A surface that mixes arginines with nonpolar side chains poses a chemical problem: a binder must cover the greasy parts without leaving buried charges unpaired. Here that surface belongs to the putative integrase/recombinase y4qK from Alphaproteobacteria, and the binder is a nanobody. All structures and outcomes come from computed models, not from measurement.

Target: MPTPIPSTPISPLRQRMIEDMNMRRFSQDTQRDYIRDVGRFATFLGRSPDTATAEDIRQFQVDQQESGVPVPTMNSIVSALRFLFTHTLDRPDLARRLVHIPFRQALHLEAF

Starting nanobody: EVQLVESGGGLVQAGGSLRLSCVASGITISDLPMAWYRQPPGNERDWVATIDDDRTKYADSVKGRFTVSRDNAKNTLYLQMNSLEPEDTATYYCWDVWNEIWGQGTLVTVSS

Predicted complex (target, then binder):
């Protein structure tokens, strides 16, 4: 019984990121994965990723670890966010705040 | 071209149950994190639950009582609400946080 709602376009930020990926000829599978992974960060923020701060990035990765997100998934998200911050937002300073966990280092941390 | 349509709300007595649905078109909900929000009368929207692949998270006020799920073949998001309390009275919205799209919502009224 709900009233139909008119369609809305995708957000300007998402559109710009897609354009950046298209220019670099990313496969459709890679683009889908990057959009999903930025969505994970946006869900954590509760606001647009372009409003992110270094502290937001730190807290996000802490939350991922405490939630038990597998290391390969966390590193995939790092790749997507580094792309967004570096190429779409021109914020390489934020991209550098993202921690990438090498698989061998993660195994040593688990033993500790 | 993106539309989210919530349904399943209604009047229910405290202790009762409802199942809300959100049918999406123009997006594939399995590709994105999706969320439920609610807006109690006269108040701001509050986050309720998030689903991302098989991972779910819940607001403390609903843990153990609400379950979010989805049916990818029907492109539909669900919220199973059990042990309803009058404080759960609100308009419930599904949300694609990446695109900041809101549906019209479905009203849930929980009476004593």
């Amino acid at each position: 019984m709900p009233t139909p709602i008119p369609s809305t376009p995708i957000s300007p930020l998402r559109q710009r990121m897609i354009e950046d990926m298209n220019m670099r000829r990313f496969s459709q599978d890679t683009q889908r994965d990057y959009i999903r992974d930025v969505g994970r960060f946006a869900t954590f923020l509760g606001r647009s990723p372009d409003t992110a701060t270094a502290e937001d990035i730190r807290q996000f990765q802490v939350d991922q670890q405490e939630s038990g997100v597998p290391v390969p998934t966390m590193n995939s998200i790092v790749s997507a966010l580094r792309f967004l911050f570096t190429h779409t937002l021109d914020r390489p300073d934020l991209a550098r705040r993202l921690v990438h966990i090498p698989f061998r280092q993660a195994l040593h941390l688990e033993a500790f | 071209e993106v539309q989210l349509v919530e349904s399943g709300g209604g009047l229910v007595q405290a202790g009762g149950s409802l199942r809300l649905s959100c049918v999406a078109s123009g997006i594939t909900i399995s590709d994105l994190p999706m969320a439920w929000y609610r807006q109690p009368p006269g108040n701001e929207r509050d986050w309720v639950a998030t689903i991302d692949d098989d991972r779910t998270k819940y607001a403390d006020s609903v843990k153990g009582r609400f379950t979010v799920s989805r049916d990818n073949a029907k492109n539909t998001l669900y919220l199973q609400m059990n042990s309803l309390e009058p404080e759960d009275t609100a308009t419930y919205y599904c949300w694609d946080v990446w695109n900041e799209i809101w549906g019209q919502g479905t009203l849930v009224t929980v009476s004593s």

Numbering is sequential along each chain, not by an antibody scheme. Initially, the binder's CDR1 loop touches target R32, G39 and R40, CDR2 pairs with target R40, and CDR3 lies against the site's helices. Every replacement is in the binder, and each mutant is built from and compared with the best design so far.

## Mutant 1

What does L32E do in CDR1?

Prediction: Binding is greatly improved. The leucine only grazes target R14 and I35, whereas glutamate forms a salt bridge with R14. A carboxylate probably suits this spot because it pairs with the arginine's positive charge. L32E is carried forward.

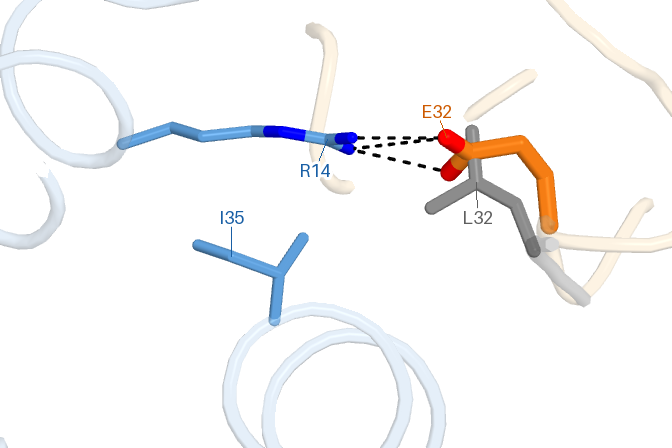
L32E beside target R14 and I35, with the old side chain gray, the new one orange and target residues blue. Each close-up shows one of several predicted models, with close polar atoms joined by dashes; some don't hold up in repeat predictions, and the text doesn't count them.

## Mutant 2

What follows from S30E, D54I and E100Q, spread across the CDRs?

Prediction: Binding is essentially unchanged. Position 30 makes no lasting contact either way. I54 reaches target R40 and T73, which the aspartate does not, and Q100 rests against target S11 as the glutamate does. The added contacts bring no net benefit, and nothing is kept.

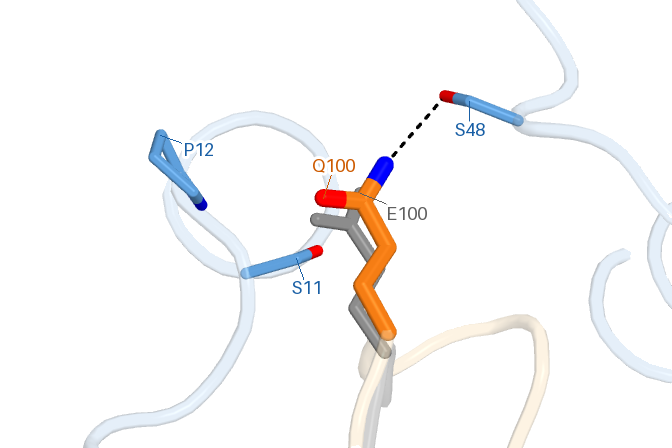
E100Q with target S11, P12 and S48.

## Mutant 3

How do D52E and R55L in CDR2 combine with W98Y in CDR3?

Prediction: The mutant ranks far lower, and the model cannot place it reliably. Before replacement, D52 pairs with target R40 and R55 touches target V69. W98 nestles among target L13, R14, I35, V38, G39 and P49 and hydrogen-bonds to the I35 backbone. Tyrosine may fill that space poorly, but the replacements cannot be judged separately.

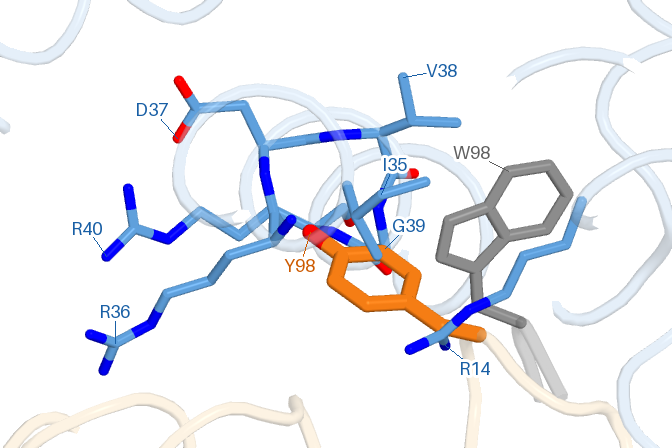
W98Y laid onto the earlier design's pose, with target R14, I35, V38 and G39.

## Mutant 4

What does E100Q do alone in CDR3?

Prediction: Affinity falls steeply. The side chain moves from target S11 to S48, while binder N99 loses its hydrogen bond to target R14 and binder R55 leaves target V69. Other contacts form, so the cause is unclear, although removing negative charge from an arginine-rich interface could contribute.

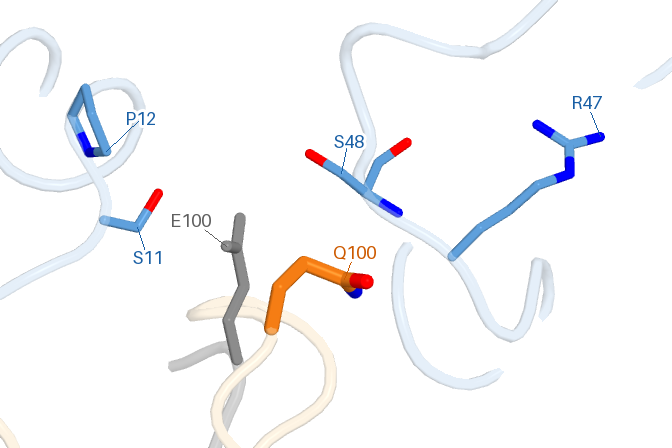
E100Q with target S11, R47 and S48.

## Mutant 5

What about S30Q and D31L in CDR1, with T50V in CDR2?

Prediction: The set is highly damaging and yields no dependable complex. S30 has no lasting partner, D31 skims target R32 and R36, and T50 skims target T43. Such light contacts do not explain the result, though leucine lacks aspartate's attraction to arginines.

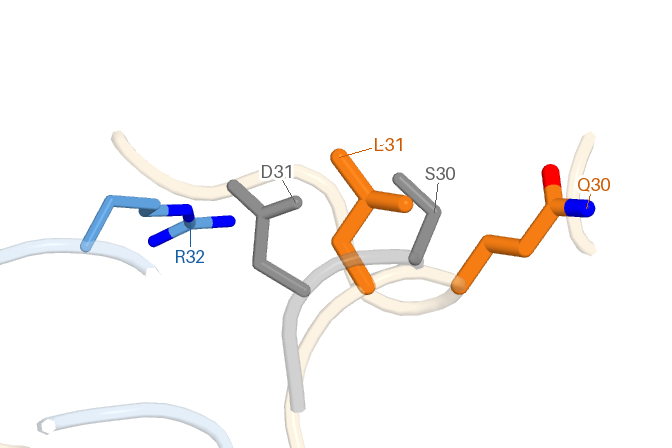
D31L and S30Q with target R32.

## Mutant 6

What happens with T50V and D53S in CDR2, plus W98F?

Prediction: Binding is sharply reduced, and the pose becomes uncertain. Serine cannot reproduce the salt bridge from D53 to target R40. Phenylalanine is smaller than tryptophan and lacks the ring NH that can bond to the target's I35 backbone. Either loss could matter, as could T50V.

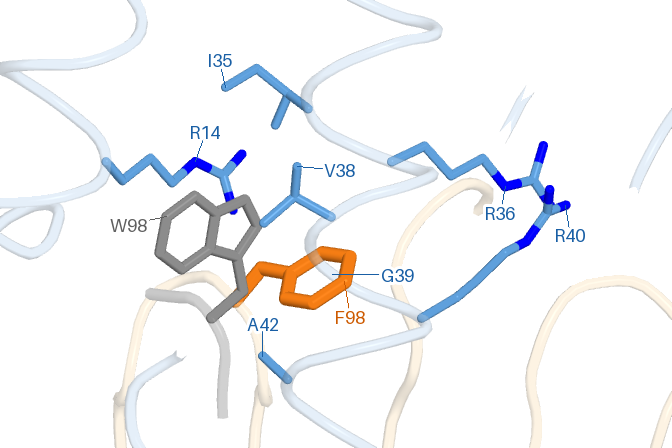
W98F laid onto the earlier design's pose, with target R14, I35 and V38.

## Mutant 7

How do R55K in CDR2 and V97T in CDR3 fare?

Prediction: The pair is far inferior by the score, with no trustworthy pose. R55 originally lies against target V69, and V97 against target A42, T43, G46 and R47. Lysine keeps the charge and threonine roughly the shape, so similar-looking replacements need not be interchangeable.

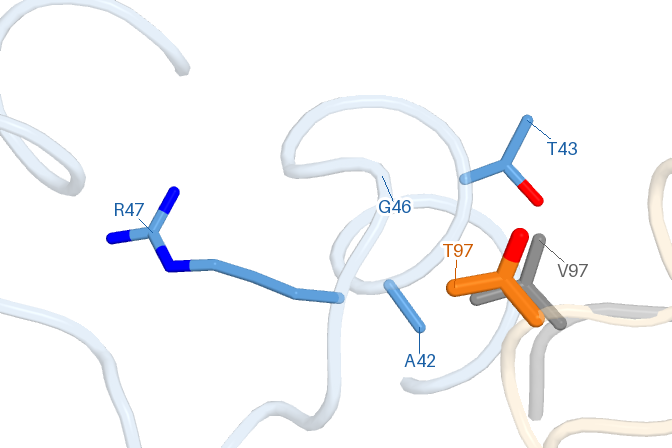
V97T with target A42, T43, G46 and R47.

## Mutant 8

What comes of T28D in CDR1, with V97G and E100Q in CDR3?

Prediction: Affinity rises substantially. Position 28 stays out of steady contact. G97 only brushes target A42 and T43, and Q100 leaves target S11 for R47 and S48. Binder V2 gains a backbone hydrogen bond with target T8, and binder N99 meets target I10.

Glycine may let the loop settle differently, but its effect is not isolated. Since E100Q alone is predicted to be damaging, context evidently matters. All three replacements are carried forward.

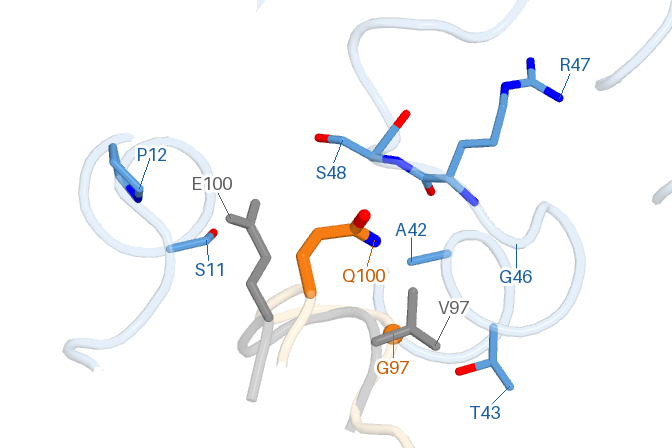
V97G and E100Q with target A42, T43, R47 and S48.

## Mutant 9

What results from R55K in CDR2, with W98F and Q100A in CDR3?

Prediction: Binding is reduced. K55 loses the arginine's contacts with target S67 and V69. F98 keeps much of the tryptophan's packing but gives up target G39, P49 and the I35 backbone hydrogen bond. A100 retains target S48 but not R47. Each smaller side chain covers less surface, which may explain the decline.

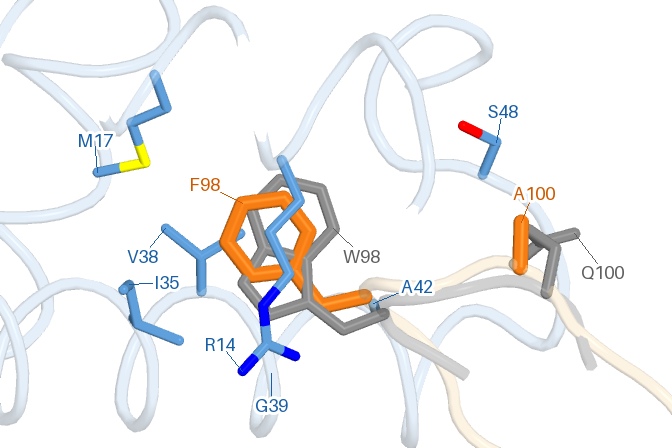
W98F and Q100A with target M17, I35, V38 and S48.

## Mutant 10

What do M34L in CDR1 and D54I in CDR2 do together?

Prediction: The mutant ranks higher. Leucine grazes target T43 just as methionine does. Isoleucine adds contact with target R40, plausibly against the nonpolar part of its side chain. Binder D31 and D53 also gain salt bridges to target R32 and R36, respectively. D54I also appears in mutant 2 without a net gain, so it cannot take sole credit. Both replacements are kept.

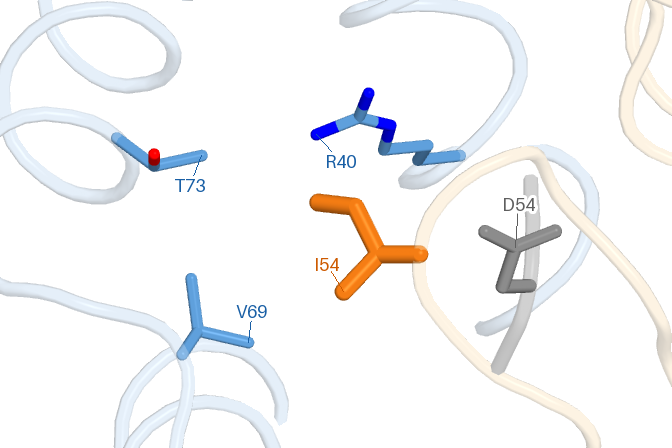
D54I with target R40, V69 and T73, the old binder laid onto the new pose.

## Mutant 11

How does L34W in CDR1 fare alongside D53K and R55K in CDR2?

Prediction: Affinity drops markedly. K53 forfeits the aspartate's salt bridges to target R36 and R40, probably adding repulsion. K55 loses the arginine's salt bridge to target D63 and hydrogen bond to S67. W34, despite its bulk, finds no lasting partner.

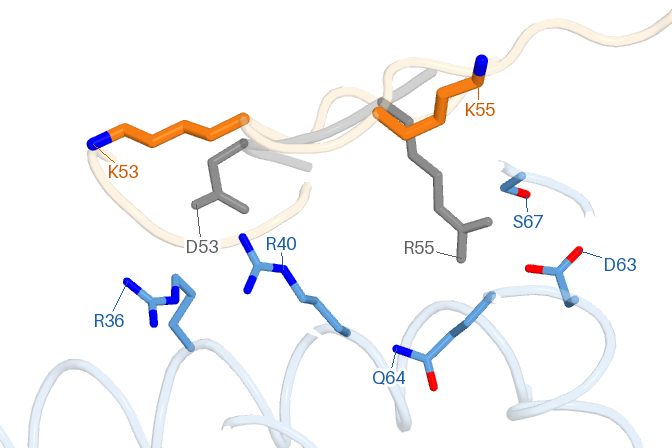
R55K and D53K with target R36, R40, D63 and S67.

## Mutant 12

What is the effect of Q100S in CDR3?

Prediction: This single replacement is strongly damaging. Glutamine rests against target S48, which the shorter serine hardly reaches. Lost packing is a plausible cause, but this small difference does not fully explain so large a drop.

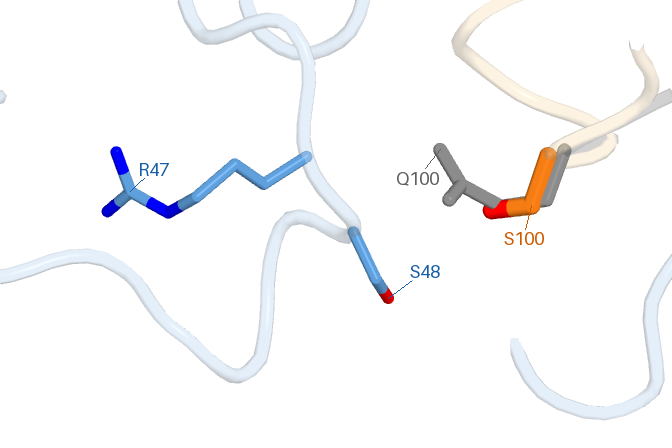
Q100S with target R47 and S48.

## Mutant 13

What happens with D31Q in CDR1, plus W98M and Q100W in CDR3?

Prediction: The mutant is much inferior by the score. The binder shifts, with W100 taking much of the old W98 site and M98 moving toward target R32, I35 and R36. Salt bridges from binder position 31 to target R32 and from binder E32 to target R14 disappear. The pocket seems to attract tryptophan, but filling it from another position may misalign the rest.

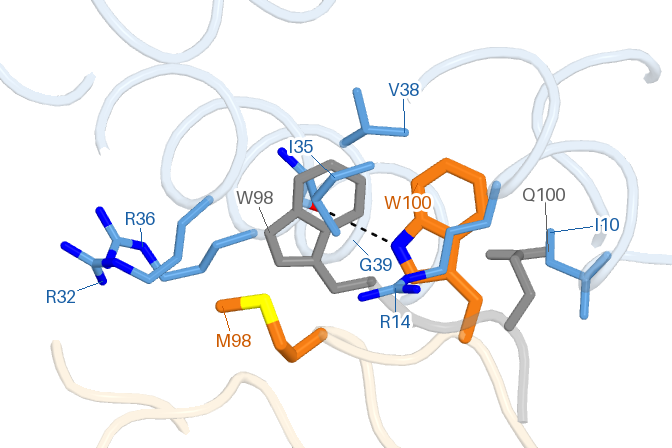
W98M and Q100W with target R14, R32, I35 and V38, the old binder laid onto the new pose.

## Mutant 14

What about E32P in CDR1, with T50S and D53S in CDR2?

Prediction: Binding is heavily reduced, and no convincing arrangement emerges. The replacements remove the carboxylates that pair with target R14, R36 and R40, and trim the side chain touching target T43. Lost charge pairing is a likely contributor, and proline may also constrain the loop.

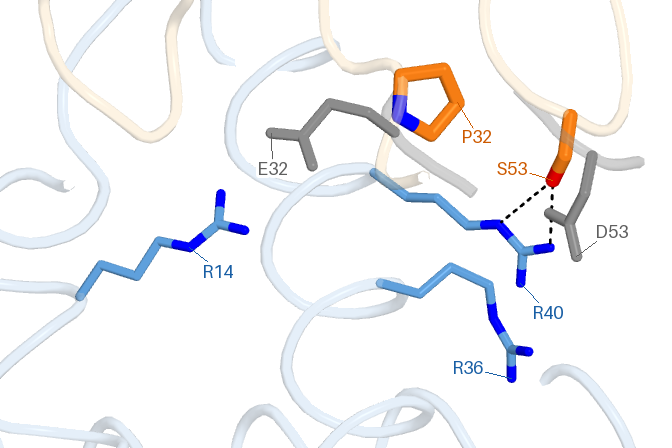
D53S and E32P with target R14, R36 and R40.

## Mutant 15

How do E32K in CDR1 and D52E in CDR2 combine?

Prediction: Affinity falls a long way. K32 puts positive charge beside target R14, where glutamate forms a salt bridge. E52 gains a bridge to target R40, but binder I54 loses that arginine and binder D31 loses target R32. Repulsion and disturbed neighbors probably outweigh the new pair.

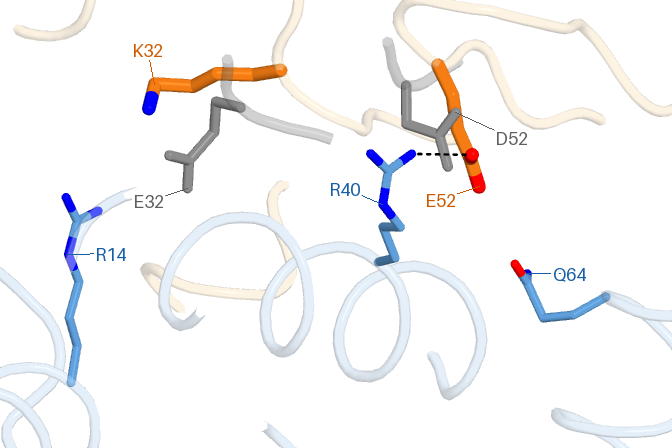
D52E and E32K with target R14 and R40.

## Mutant 16

What follows from D28T in CDR1, with N99D and Q100E in CDR3?

Prediction: The mutant ranks much lower. D99 gains a salt bridge to target R14, E100 adds a hydrogen bond to the target's S48 backbone, and position 28 remains unengaged. Binder D52 loses contact with target R40. These contacts do not account for the drop, though partly burying new charges may be costly.

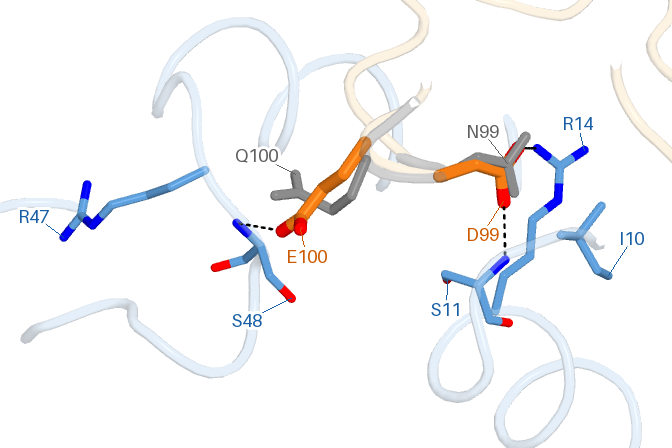
N99D and Q100E with target S11, R14 and S48.

## Mutant 17

What does P33R in CDR1 do together with W98H and Q100H in CDR3?

Prediction: The combination is severely damaging, leaving the binder's placement unresolved. P33 normally sits against target G39 and R40, where arginine could bring crowding and repulsion. Histidine offers less nonpolar surface than W98 and also alters the side chain facing target S48. Their individual effects are unknown.

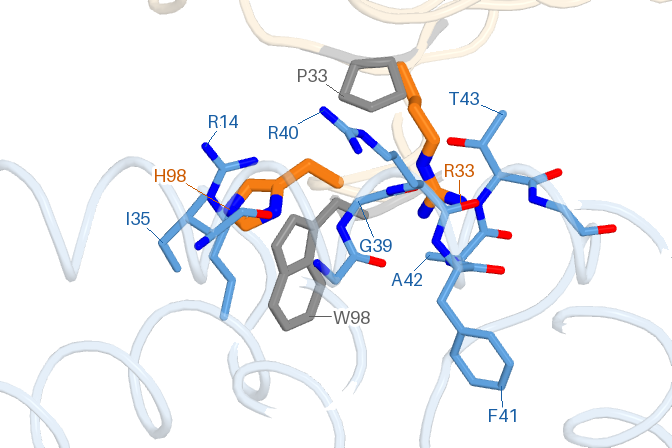
W98H and P33R laid onto the earlier design's pose, with target I35, V38, G39 and R40.

## Mutant 18

What does K57N do in CDR2?

Prediction: The replacement is tolerated, with about the same rank. Asparagine gives up the lysine's salt bridge to target D63, and some contacts elsewhere fade. That bridge may add little because binder R55 also pairs with D63. K57 is retained.

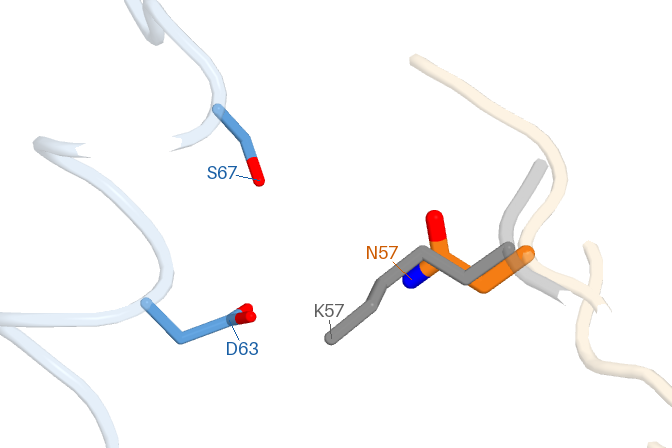
K57N with target D63 and S67.

## Mutant 19

What comes of T50G in CDR2 and W98D in CDR3?

Prediction: Binding is greatly reduced. G50 loses target T43. D98 has only a backbone hydrogen bond to target R14 in place of the tryptophan's broad packing, and the binder shifts. A small, charged side chain probably suits this largely nonpolar pocket poorly.

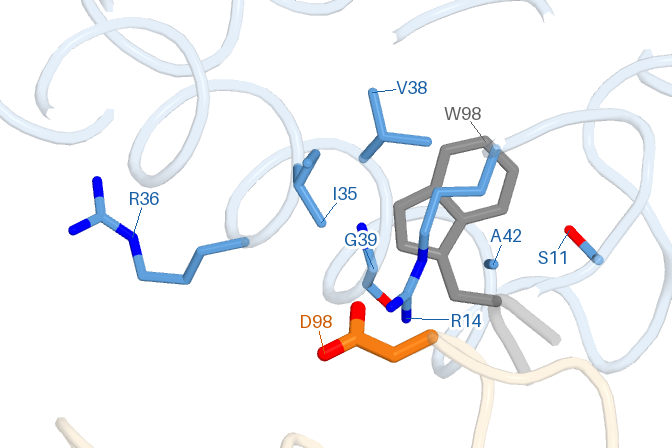
W98D with target R14, I35, V38 and G39.

## What the target wants

The best design overall is mutant 10, carrying T28D, L32E, M34L, D54I, V97G and E100Q. It has a confidently modelled interface and ranks far above the start.

Final nanobody: EVQLVESGGGLVQAGGSLRLSCVASGIDISDEPLAWYRQPPGNERDWVATIDDIRTKYADSVKGRFTVSRDNAKNTLYLQMNSLEPEDTATYYCWDGWNQIWGQGTLVTVSS

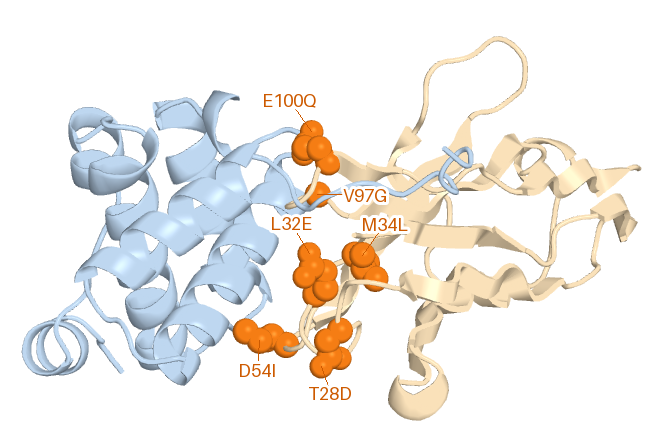
The final complex, with the target pale blue, the binder pale orange and side chains that differ from the start as orange spheres.

The predictions favor tryptophan at binder position 98, filling the pocket of target L13, R14, M17, I35, V38, G39 and P49. Every mutant replacing it ranks lower, although each has other replacements too.

Around it, they favor acidic side chains facing the target's arginines: binder E32 at R14, the best-isolated gain, D31 at R32, and D53 at R36 and R40. Binder P33 and I54 provide nonpolar contact with target R40, and binder R55 reaches target D63 and S67, while K57 appears dispensable. In CDR3, the favored combination is G97, neutral N99 and Q100, with the glutamine against target S48.

The predictions argue against lysine at binder positions 32, 53 and 55, smaller side chains at 98, serine at 100, and assuming that an extra salt bridge will help.